The surface that the binder covers on this target, a DUF2493 domain-containing protein from Actinomycetes, is mostly helical, with short stretches of adjoining loop. It offers a mixture of aromatic, aliphatic, polar and charged side chains. The binder is a 69-residue minibinder.

Target sequence: MRVIVTGSRHWRDRGAVYEALNAVYQEHGSFVLVHGDCATGADAMAHDWAGVANQLVRVEEQRFPAAWEARGKAAGPERNERMVKAGAELVLAFPLPGGKGTQHTMKLAREAGIEVRVIPNE

Starting binder: MKLTVDPERTAELDNGLTVFMATGDGKEYLVVKDGKKEKRIKLKPENTDAFDLAVDLFGSPKFEVLELQ

The predicted pose of the binder on its target:
């Protein structure tokens, strides 16, 4: 099972990210965590979760960094397309107002028939 | 190295595992014990909530105790 994390670079609620990922493990057991490898926000928190969880249970992490040097401003959208095209059974979305990158991944996922679980910001 | 156990973040789980936080040499650890065997996970400052994470994961019906043995 593959699960994509997408969310704002400004997401602050680490507990919500951990709760959502723990819930996936409780529902499905082992899975592959997929995210955009951003240095901040939901991606960074998912990476931190994986750093501990990989030592406790069997979960894998697959990162999709944007090709900023090769593609410039198109790198983010291009990365999101690659990430969704690789396939997933679920998207965990951590949106903030005005976040276009997260909305883009959610749209691609819905168009591909992938379930999108939106996590409210508290 | 000698670890100082945090008694407020210690849990005995129904599956026989004990999970606790501990410190040693200025570093923080998450420790999981299965009677005789233990695994010590050195934590980074960004690994907040690791105790709660471990309790949730090891309490999962999908978790198999044999993975630590």
């Amino acid at each position: 099972m593959r699960v994509i994390v997408t969310g704002s670079r400004h997401w602050r609620d680490r507990g919500a990210v951990y709760e959502a990922l723990n819930a996936v493990y409780q529902e499905h057991g082992s899975f592959v965590l997929v995210h955009g490898d951003c240095a901040t926000g939901a991606d960074a928190m998912a990476h931190d979760w994986a750093g501990v969880a990989n030592q406790l249970v069997r979960v894998e992490e697959q990162r999709f960094p944007a090709a900023w040097e090769a593609r410039g401003k198109a790198a983010g959208p291009e990365r999101n397309e690659r990430m969704v095209k690789a396939g997933a059974e679920l998207v965990l979305a951590f949106p903030l107002p005005g976040g276009k990158g997260t909305q883009h991944t959610m749209k691609l996922a819905r168009e591909a028939g992938i379930e999108v679980r939106v996590i409210p910001n508290e | 190295m000698k670890l100082t156990v945090d008694p407020e973040r210690t849990a005995e789980l129904d599956n026989g595992l004990t999970v606790f936080m501990a410190t040693g040499d200025g570093k923080e650890y998450l420790v999981v014990k299965d009677g005789k065997k233990e695994k010590r996970i050195k934590l980074k400052p960004e690994n907040t909530d690791a105790f709660d994470l471990a309790v949730d994961l090891f309490g999962s019906p999908k978790f198999e105790v044999l993975e630590l043995q």

All structures and binding effects described here come from structure-based prediction, and none has been measured. Each variant makes one or more swaps in the parent, meaning the best binder so far, and is compared with it.

Q: How does the starting binder respond to I41L in strand 4, N47Y in a loop and L57S in helix 1, made together?

A: Predicted affinity falls, and the swaps are dropped. Neither design can be placed reliably on the target, so contacts cannot explain the result, and no single swap can be blamed.

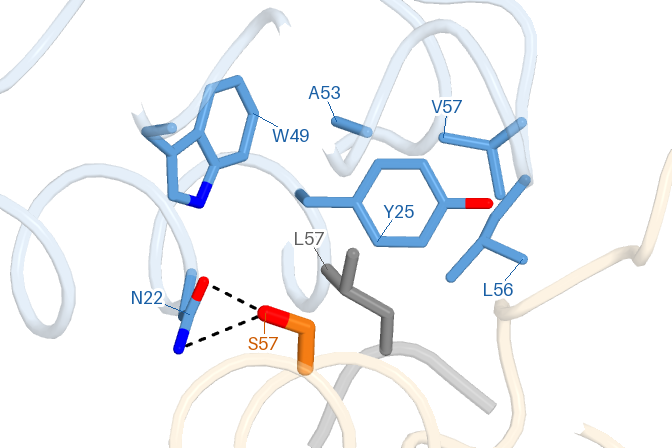
Binder swap L57S near target Y25, W49 and V57, with the old side chain in gray, the new one in orange and target residues in blue. Here and below, any dashes link polar atoms that lie close in one sampled model; the discussion ignores those that don't recur across predictions.

Q: What does K39L, in strand 4, do?

A: The variant comes out behind in the prediction, so K39 stays. Leucine replaces a flexible, charged side chain with a branched, nonpolar one, but the binding geometry is uncertain both before and after.

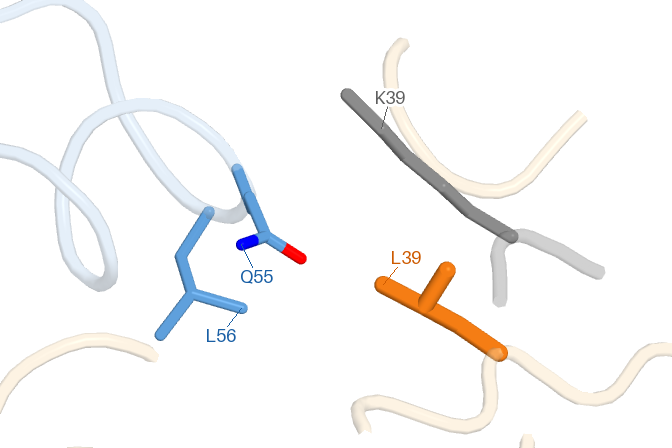
Binder swap K39L beside target Q55 and L56.

Q: What follows when A54K puts a lysine into helix 1?

A: The swap is predicted to destabilize the complex and is set aside. This position may have little tolerance for a long, charged side chain, although there is no dependable model of the interface to confirm that.

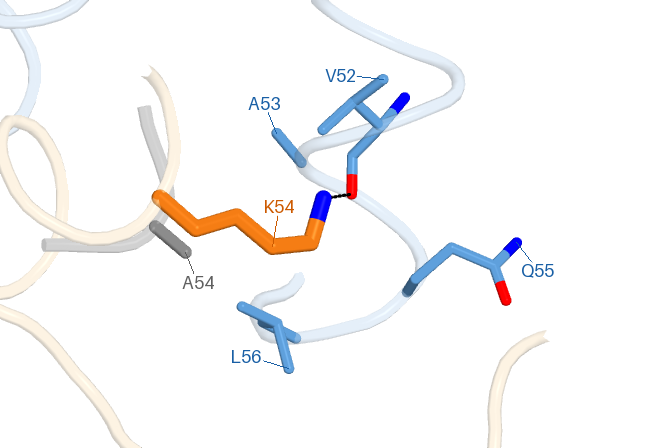
Binder swap A54K with target V52, A53, Q55 and L56.

Q: How does L30Q, in strand 3, compare with the parent?

A: It scores below the parent, which keeps L30. Glutamine brings a polar amide to a formerly hydrophobic position. With the binder's placement unresolved, an effect on its own fold cannot be told apart from one at the interface.

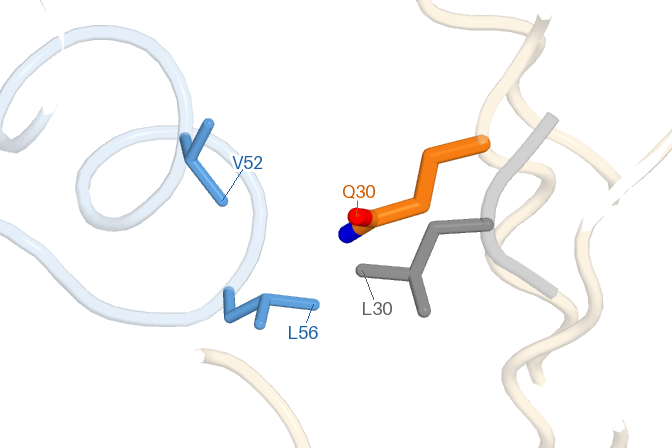
Binder swap L30Q near target V52 and L56.

Q: What is the combined effect of L30Y in strand 3, K39R in strand 4 and P61I in a loop?

A: Predicted affinity falls, and the starting binder remains the parent. The variant adds an aromatic ring, exchanges one positive group for another and removes a proline's backbone constraint. No trustworthy contacts are available to show which change matters.

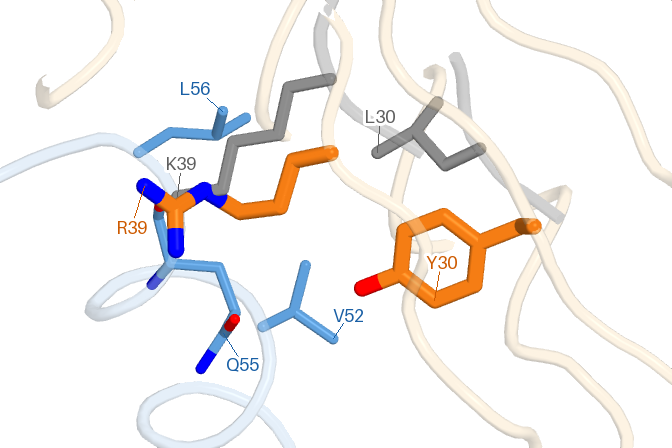
Binder swaps L30Y and K39R with target V52, Q55 and L56.

Q: What happens when L43F places an aromatic ring in a binder loop?

A: Predicted affinity rises, and this variant becomes the parent. The binder now takes up a well-defined position on the target, with F43 just grazing target V52. So light a contact hardly explains the gain. The ring may instead help shape the loop or its fit against the rest of the binder.

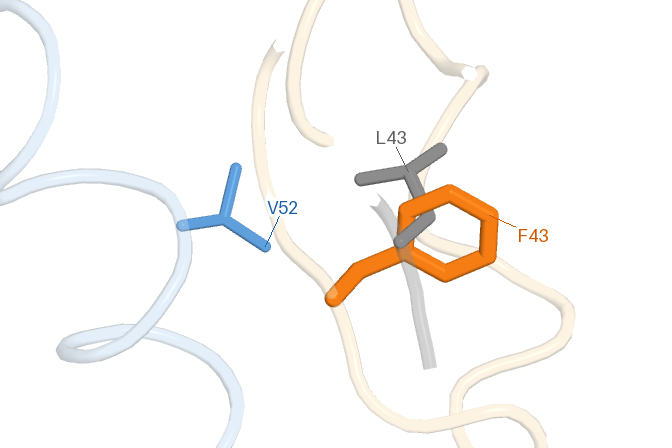
Binder swap L43F beside target V52.

Q: With F43 in place, how does F58L in helix 1 fare?

A: It comes out ahead in the prediction and is carried forward. Binder F58 lies against target V52, L56 and V57, whereas the leucine meets only target L56. Binder V32 and L66 also lose touch with target L56. The gain comes despite these losses, perhaps because the smaller side chain fits this hydrophobic patch with less strain.

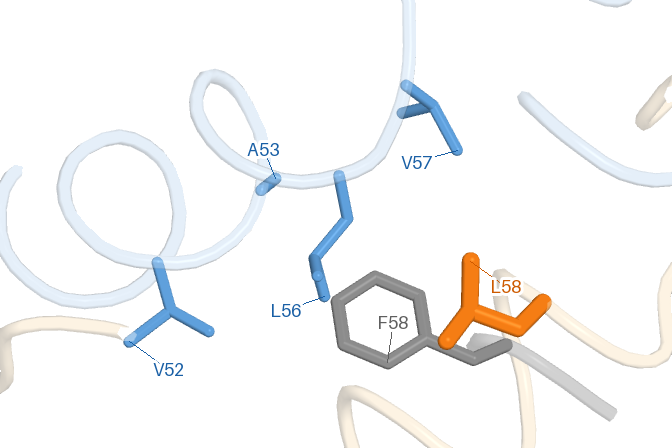
Binder swap F58L among target V52, A53, L56 and V57.

Q: What does trimming a loop side chain with F63A do?

A: Predicted affinity is about unchanged, and the parent keeps F63. The ring rests on target V57, while alanine only brushes target Y25 and V57. Binder K62 shifts from target Y25 to target E27, hydrogen bonding to its backbone, and the backbone of binder E64 gains a hydrogen bond to target Y25. These new contacts may offset the missing ring.

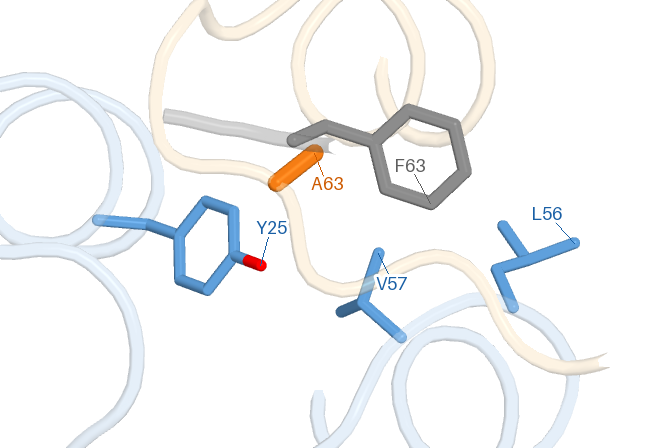
Binder swap F63A with target Y25, L56 and V57.

Q: How does the loop swap D49H affect the complex?

A: The variant scores about level with the parent and is not adopted. Binder D49 contacts target Y18, and histidine keeps that contact while also reaching target R14 and G15. The broader footprint brings no clear predicted benefit.

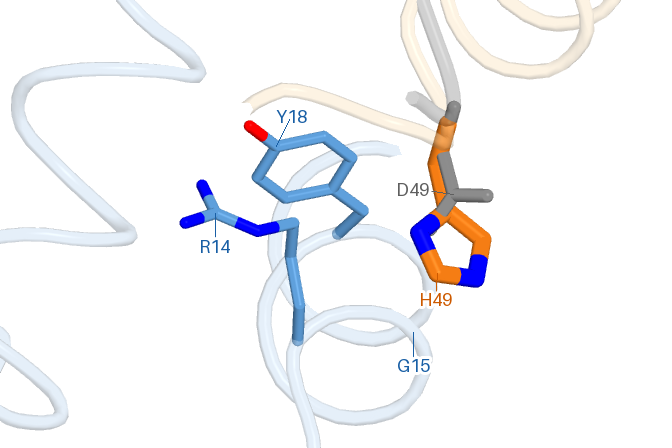
Binder swap D49H near target R14, G15 and Y18.

Q: What comes of A54E, which puts a glutamate into helix 1?

A: Predicted affinity falls sharply, so A54 stays. In the parent, this alanine makes only glancing contact with target L56. With glutamate, the binder can no longer be placed with confidence. Since lysine is also unfavorable here, the likely problem is bulk or the burial of a charge of either sign.

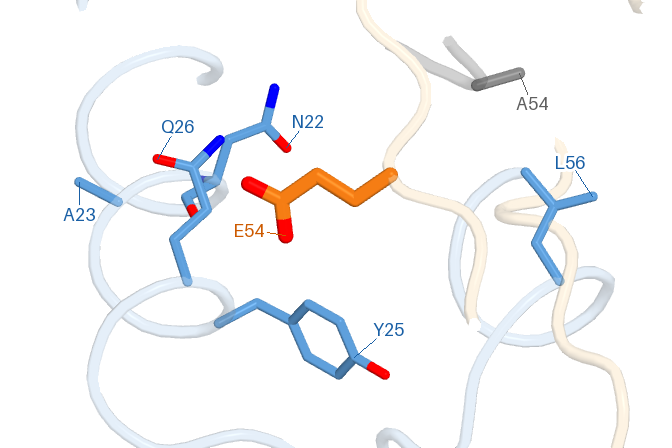
Binder swap A54E, with the variant laid onto the parent's pose, shown with target N22, Y25, Q26 and L56.

Q: What does reversing a loop charge with K44E do?

A: It is predicted to destabilize the complex and is discarded. Binder K44 lies against target D48 and forms a salt bridge with it, while glutamate finds no lasting partner. Repulsion between the acidic groups is a plausible cause. The hydrogen bond from the backbone of binder K42 to target Q55 also goes, as does the contact of binder N47 with target Y18, though binder L30 now meets target L56.

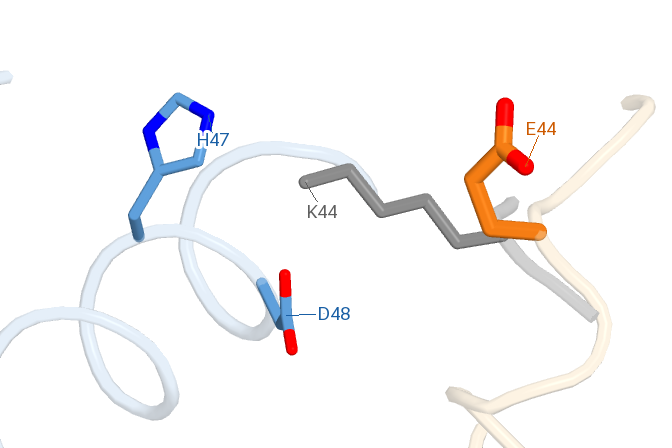
Binder swap K44E beside target H47 and D48.

Q: Where does L53W, in helix 1, stand against the parent?

A: It comes out far behind in the prediction, and L53 is retained. The leucine nestles against target Y18, W49 and V52. Tryptophan keeps target Y18 and V52 but loses W49, suggesting that it is too large to sit in the same way. Binder D49 also leaves target Y18, and binder K62 stops resting on target Y25. New hydrogen bonds, from binder N47 to target R14 and from the backbones of binder K62 and E64 to target Y25, do not make up the difference.

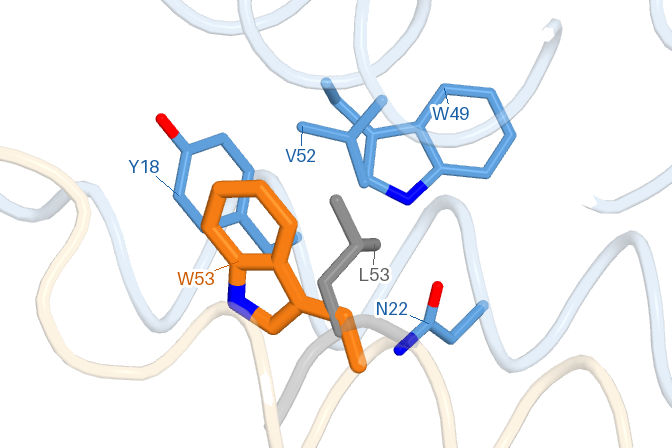
Binder swap L53W among target Y18, N22, W49 and V52.

Q: What is the effect of shortening a strand 4 side chain with K42A?

A: The predicted loss of affinity is large, so K42 stays. Its backbone hydrogen bonds to target Q55, whereas alanine holds no steady contact. Binder K44 loses its salt bridge to target D48 and binder K62 leaves target Y25, although binder L30 reaches target L56 and binder E64 forms a salt bridge with target R58. Alanine has the same backbone groups as lysine, so the effect is probably indirect, through the way the strand and following loop sit.

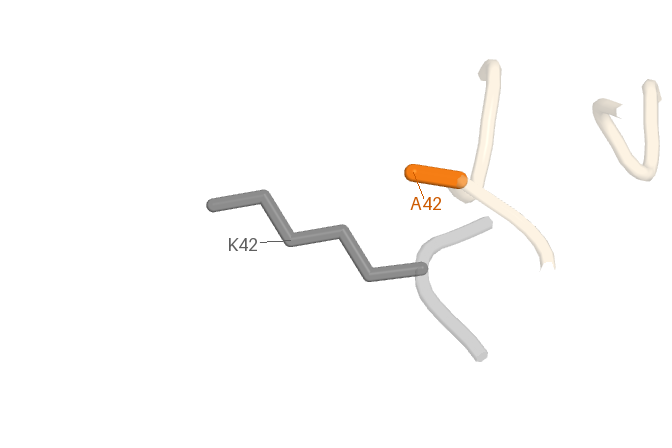
Binder swap K42A, with the parent laid onto the variant's pose.

Q: How does K42F, an aromatic swap at the same position, turn out?

A: The variant scores below the parent and is dropped. Phenylalanine makes no persistent target contact, and the backbone hydrogen bond to target Q55 disappears, along with the salt bridge between binder K44 and target D48. Binder K62 moves from target Y25 to E27, and binder L30 meets target L56. The shared losses suggest that lysine supports a local arrangement that neither nonpolar replacement preserves.

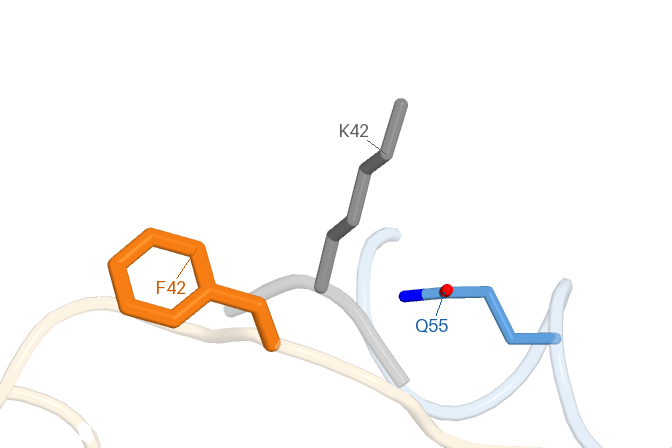
Binder swap K42F near target Q55.

Q: What happens when F63M exchanges a loop's ring for a flexible side chain?

A: Predicted affinity falls, and the parent is unchanged. Methionine leans on target Y25, giving up the contact that binder F63 makes with target V57, while binder K62 trades target Y25 for E27. Unlike the alanine variant, this one gains no hydrogen bonds, which may leave the loss uncompensated.

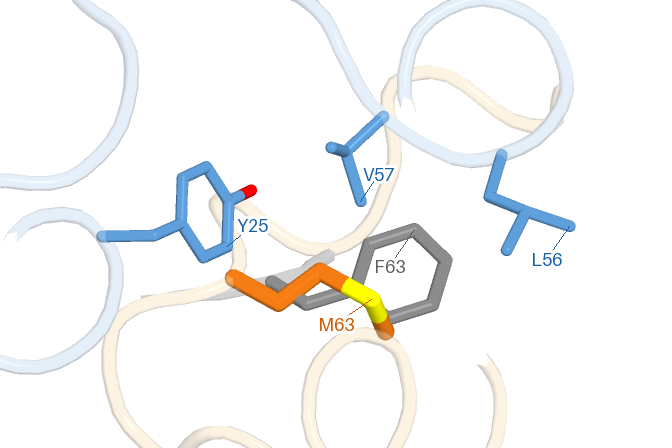
Binder swap F63M with target Y25, L56 and V57.

Q: How do the loop swaps F43I, D49H and S60A perform together?

A: They are predicted to stabilize the complex, and all three pass into the new parent. Binder I43 skims target V52, as F43 does. Binder H49 adds target G15 to the contact with Y18, and binder A60 lies against target Y25 and Q26, where serine meets only Y25.

Elsewhere, binder K39 reaches target Q55, binder L53 reaches target A53, and the backbone of binder E46 hydrogen bonds to target R14. Binder K42 loses its backbone hydrogen bond to target Q55, binder K44 its salt bridge to target D48, and binder N47 its packing against target Y18, so those interactions appear replaceable. No single swap can take the credit, and D49H alone makes little difference.

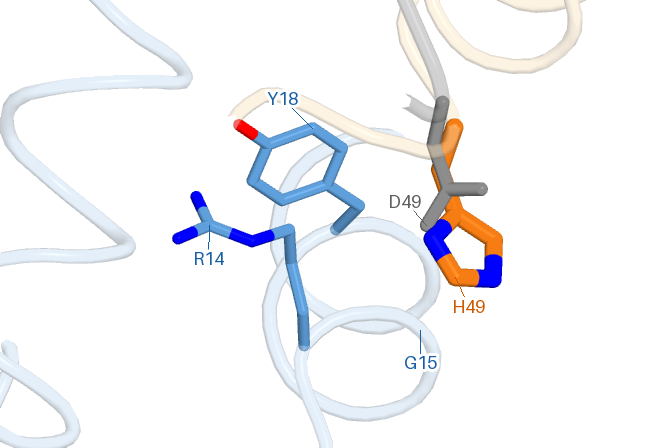
Binder swap D49H beside target R14, G15 and Y18.

Q: What results from L57M in helix 1 together with the loop swaps L66I and Q69S?

A: The variant comes out behind in the prediction and is not kept. Methionine preserves the contacts of binder L57 with target N22, Y25, W49 and V57 but loses target A53. Binder L66 touches target V57 and R58, whereas isoleucine touches target Q55, L56 and V57 and forms a backbone-to-backbone hydrogen bond with target L56. Binder position 69 has no steady contact in either form.

There are also gains: binder N47 meets target Y18, binder H49 meets target R14, and binder K62 hydrogen bonds to the backbone of target E27. A poorer fit at binder position 57 or 66 could outweigh these, but the swaps cannot be separated.

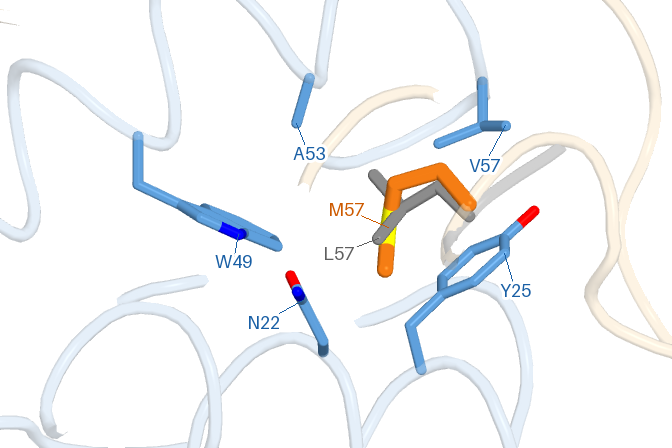
Binder swap L57M among target N22, Y25, W49, A53 and V57.

Q: What does F63Q, a polar swap in a binder loop, do?

A: Predicted affinity holds roughly steady, and the parent keeps F63. Glutamine contacts target Y25 in place of V57. Binder E64 settles against target R58, and its backbone hydrogen bonds to target Y25 and to the backbone of R58. The bond to target Y25 appears with alanine and glutamine but not methionine, consistent with the ring being dispensable when its neighbors compensate.

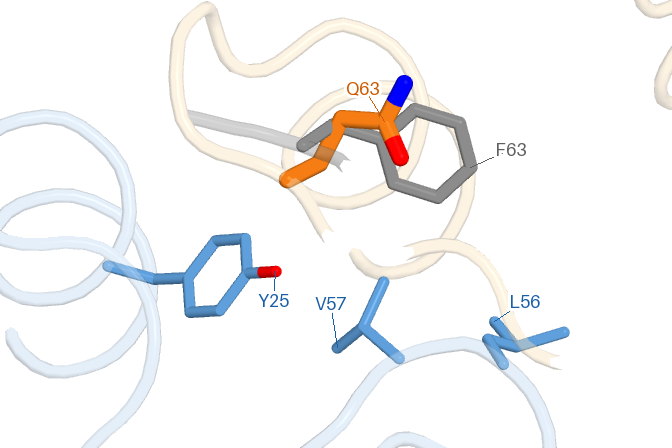
Binder swap F63Q with target Y25, L56 and V57.

The best design overall is the variant made with F43I, D49H and S60A, which also inherits F58L. Relative to the start, it carries L43I, D49H, F58L and S60A. It comes out far ahead of the start in the prediction, and its interface is modelled with confidence.

Final binder: MKLTVDPERTAELDNGLTVFMATGDGKEYLVVKDGKKEKRIKIKPENTHAFDLAVDLLGAPKFEVLELQ

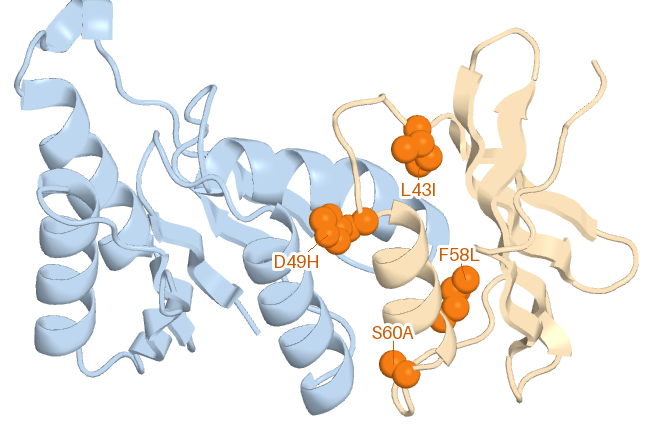
The whole final complex, with the target in pale blue, the binder in pale orange and the side chains that differ from the start as orange spheres.

Against this target, the predictions favor a hydrophobic center of medium-sized side chains on binder helix 1. Binder L53 covers target Y18, W49, V52 and A53, while binder L57 covers target N22, Y25, W49, A53 and V57. At binder position 58, leucine is preferred to phenylalanine and joins binder L30 and I41 around target L56. Binder F63 and L66 extend the patch over target V57, though position 63 also accepts alanine or glutamine.

Around this center, the favored design makes polar contacts. Binder K39 hydrogen bonds to the backbone of target Q55, binder N47 to target Y18 and the backbone of D48, and binder D56 to target N22, while the backbones of binder E46 and D56 bond to target R14 and Q26 respectively. Binder K62 lies along target H28 and G29. The binder's I43, H49 and A60 are favored as a set.

The predictions also favor keeping the binder's alanine at 54 and its lysines at 39, 42 and 44. They weigh most heavily against tryptophan at 53, glutamate at 54 and alanine at 42, and also against glutamine at 30, leucine at 39, phenylalanine at 42, glutamate at 44, lysine at 54 and methionine at 63.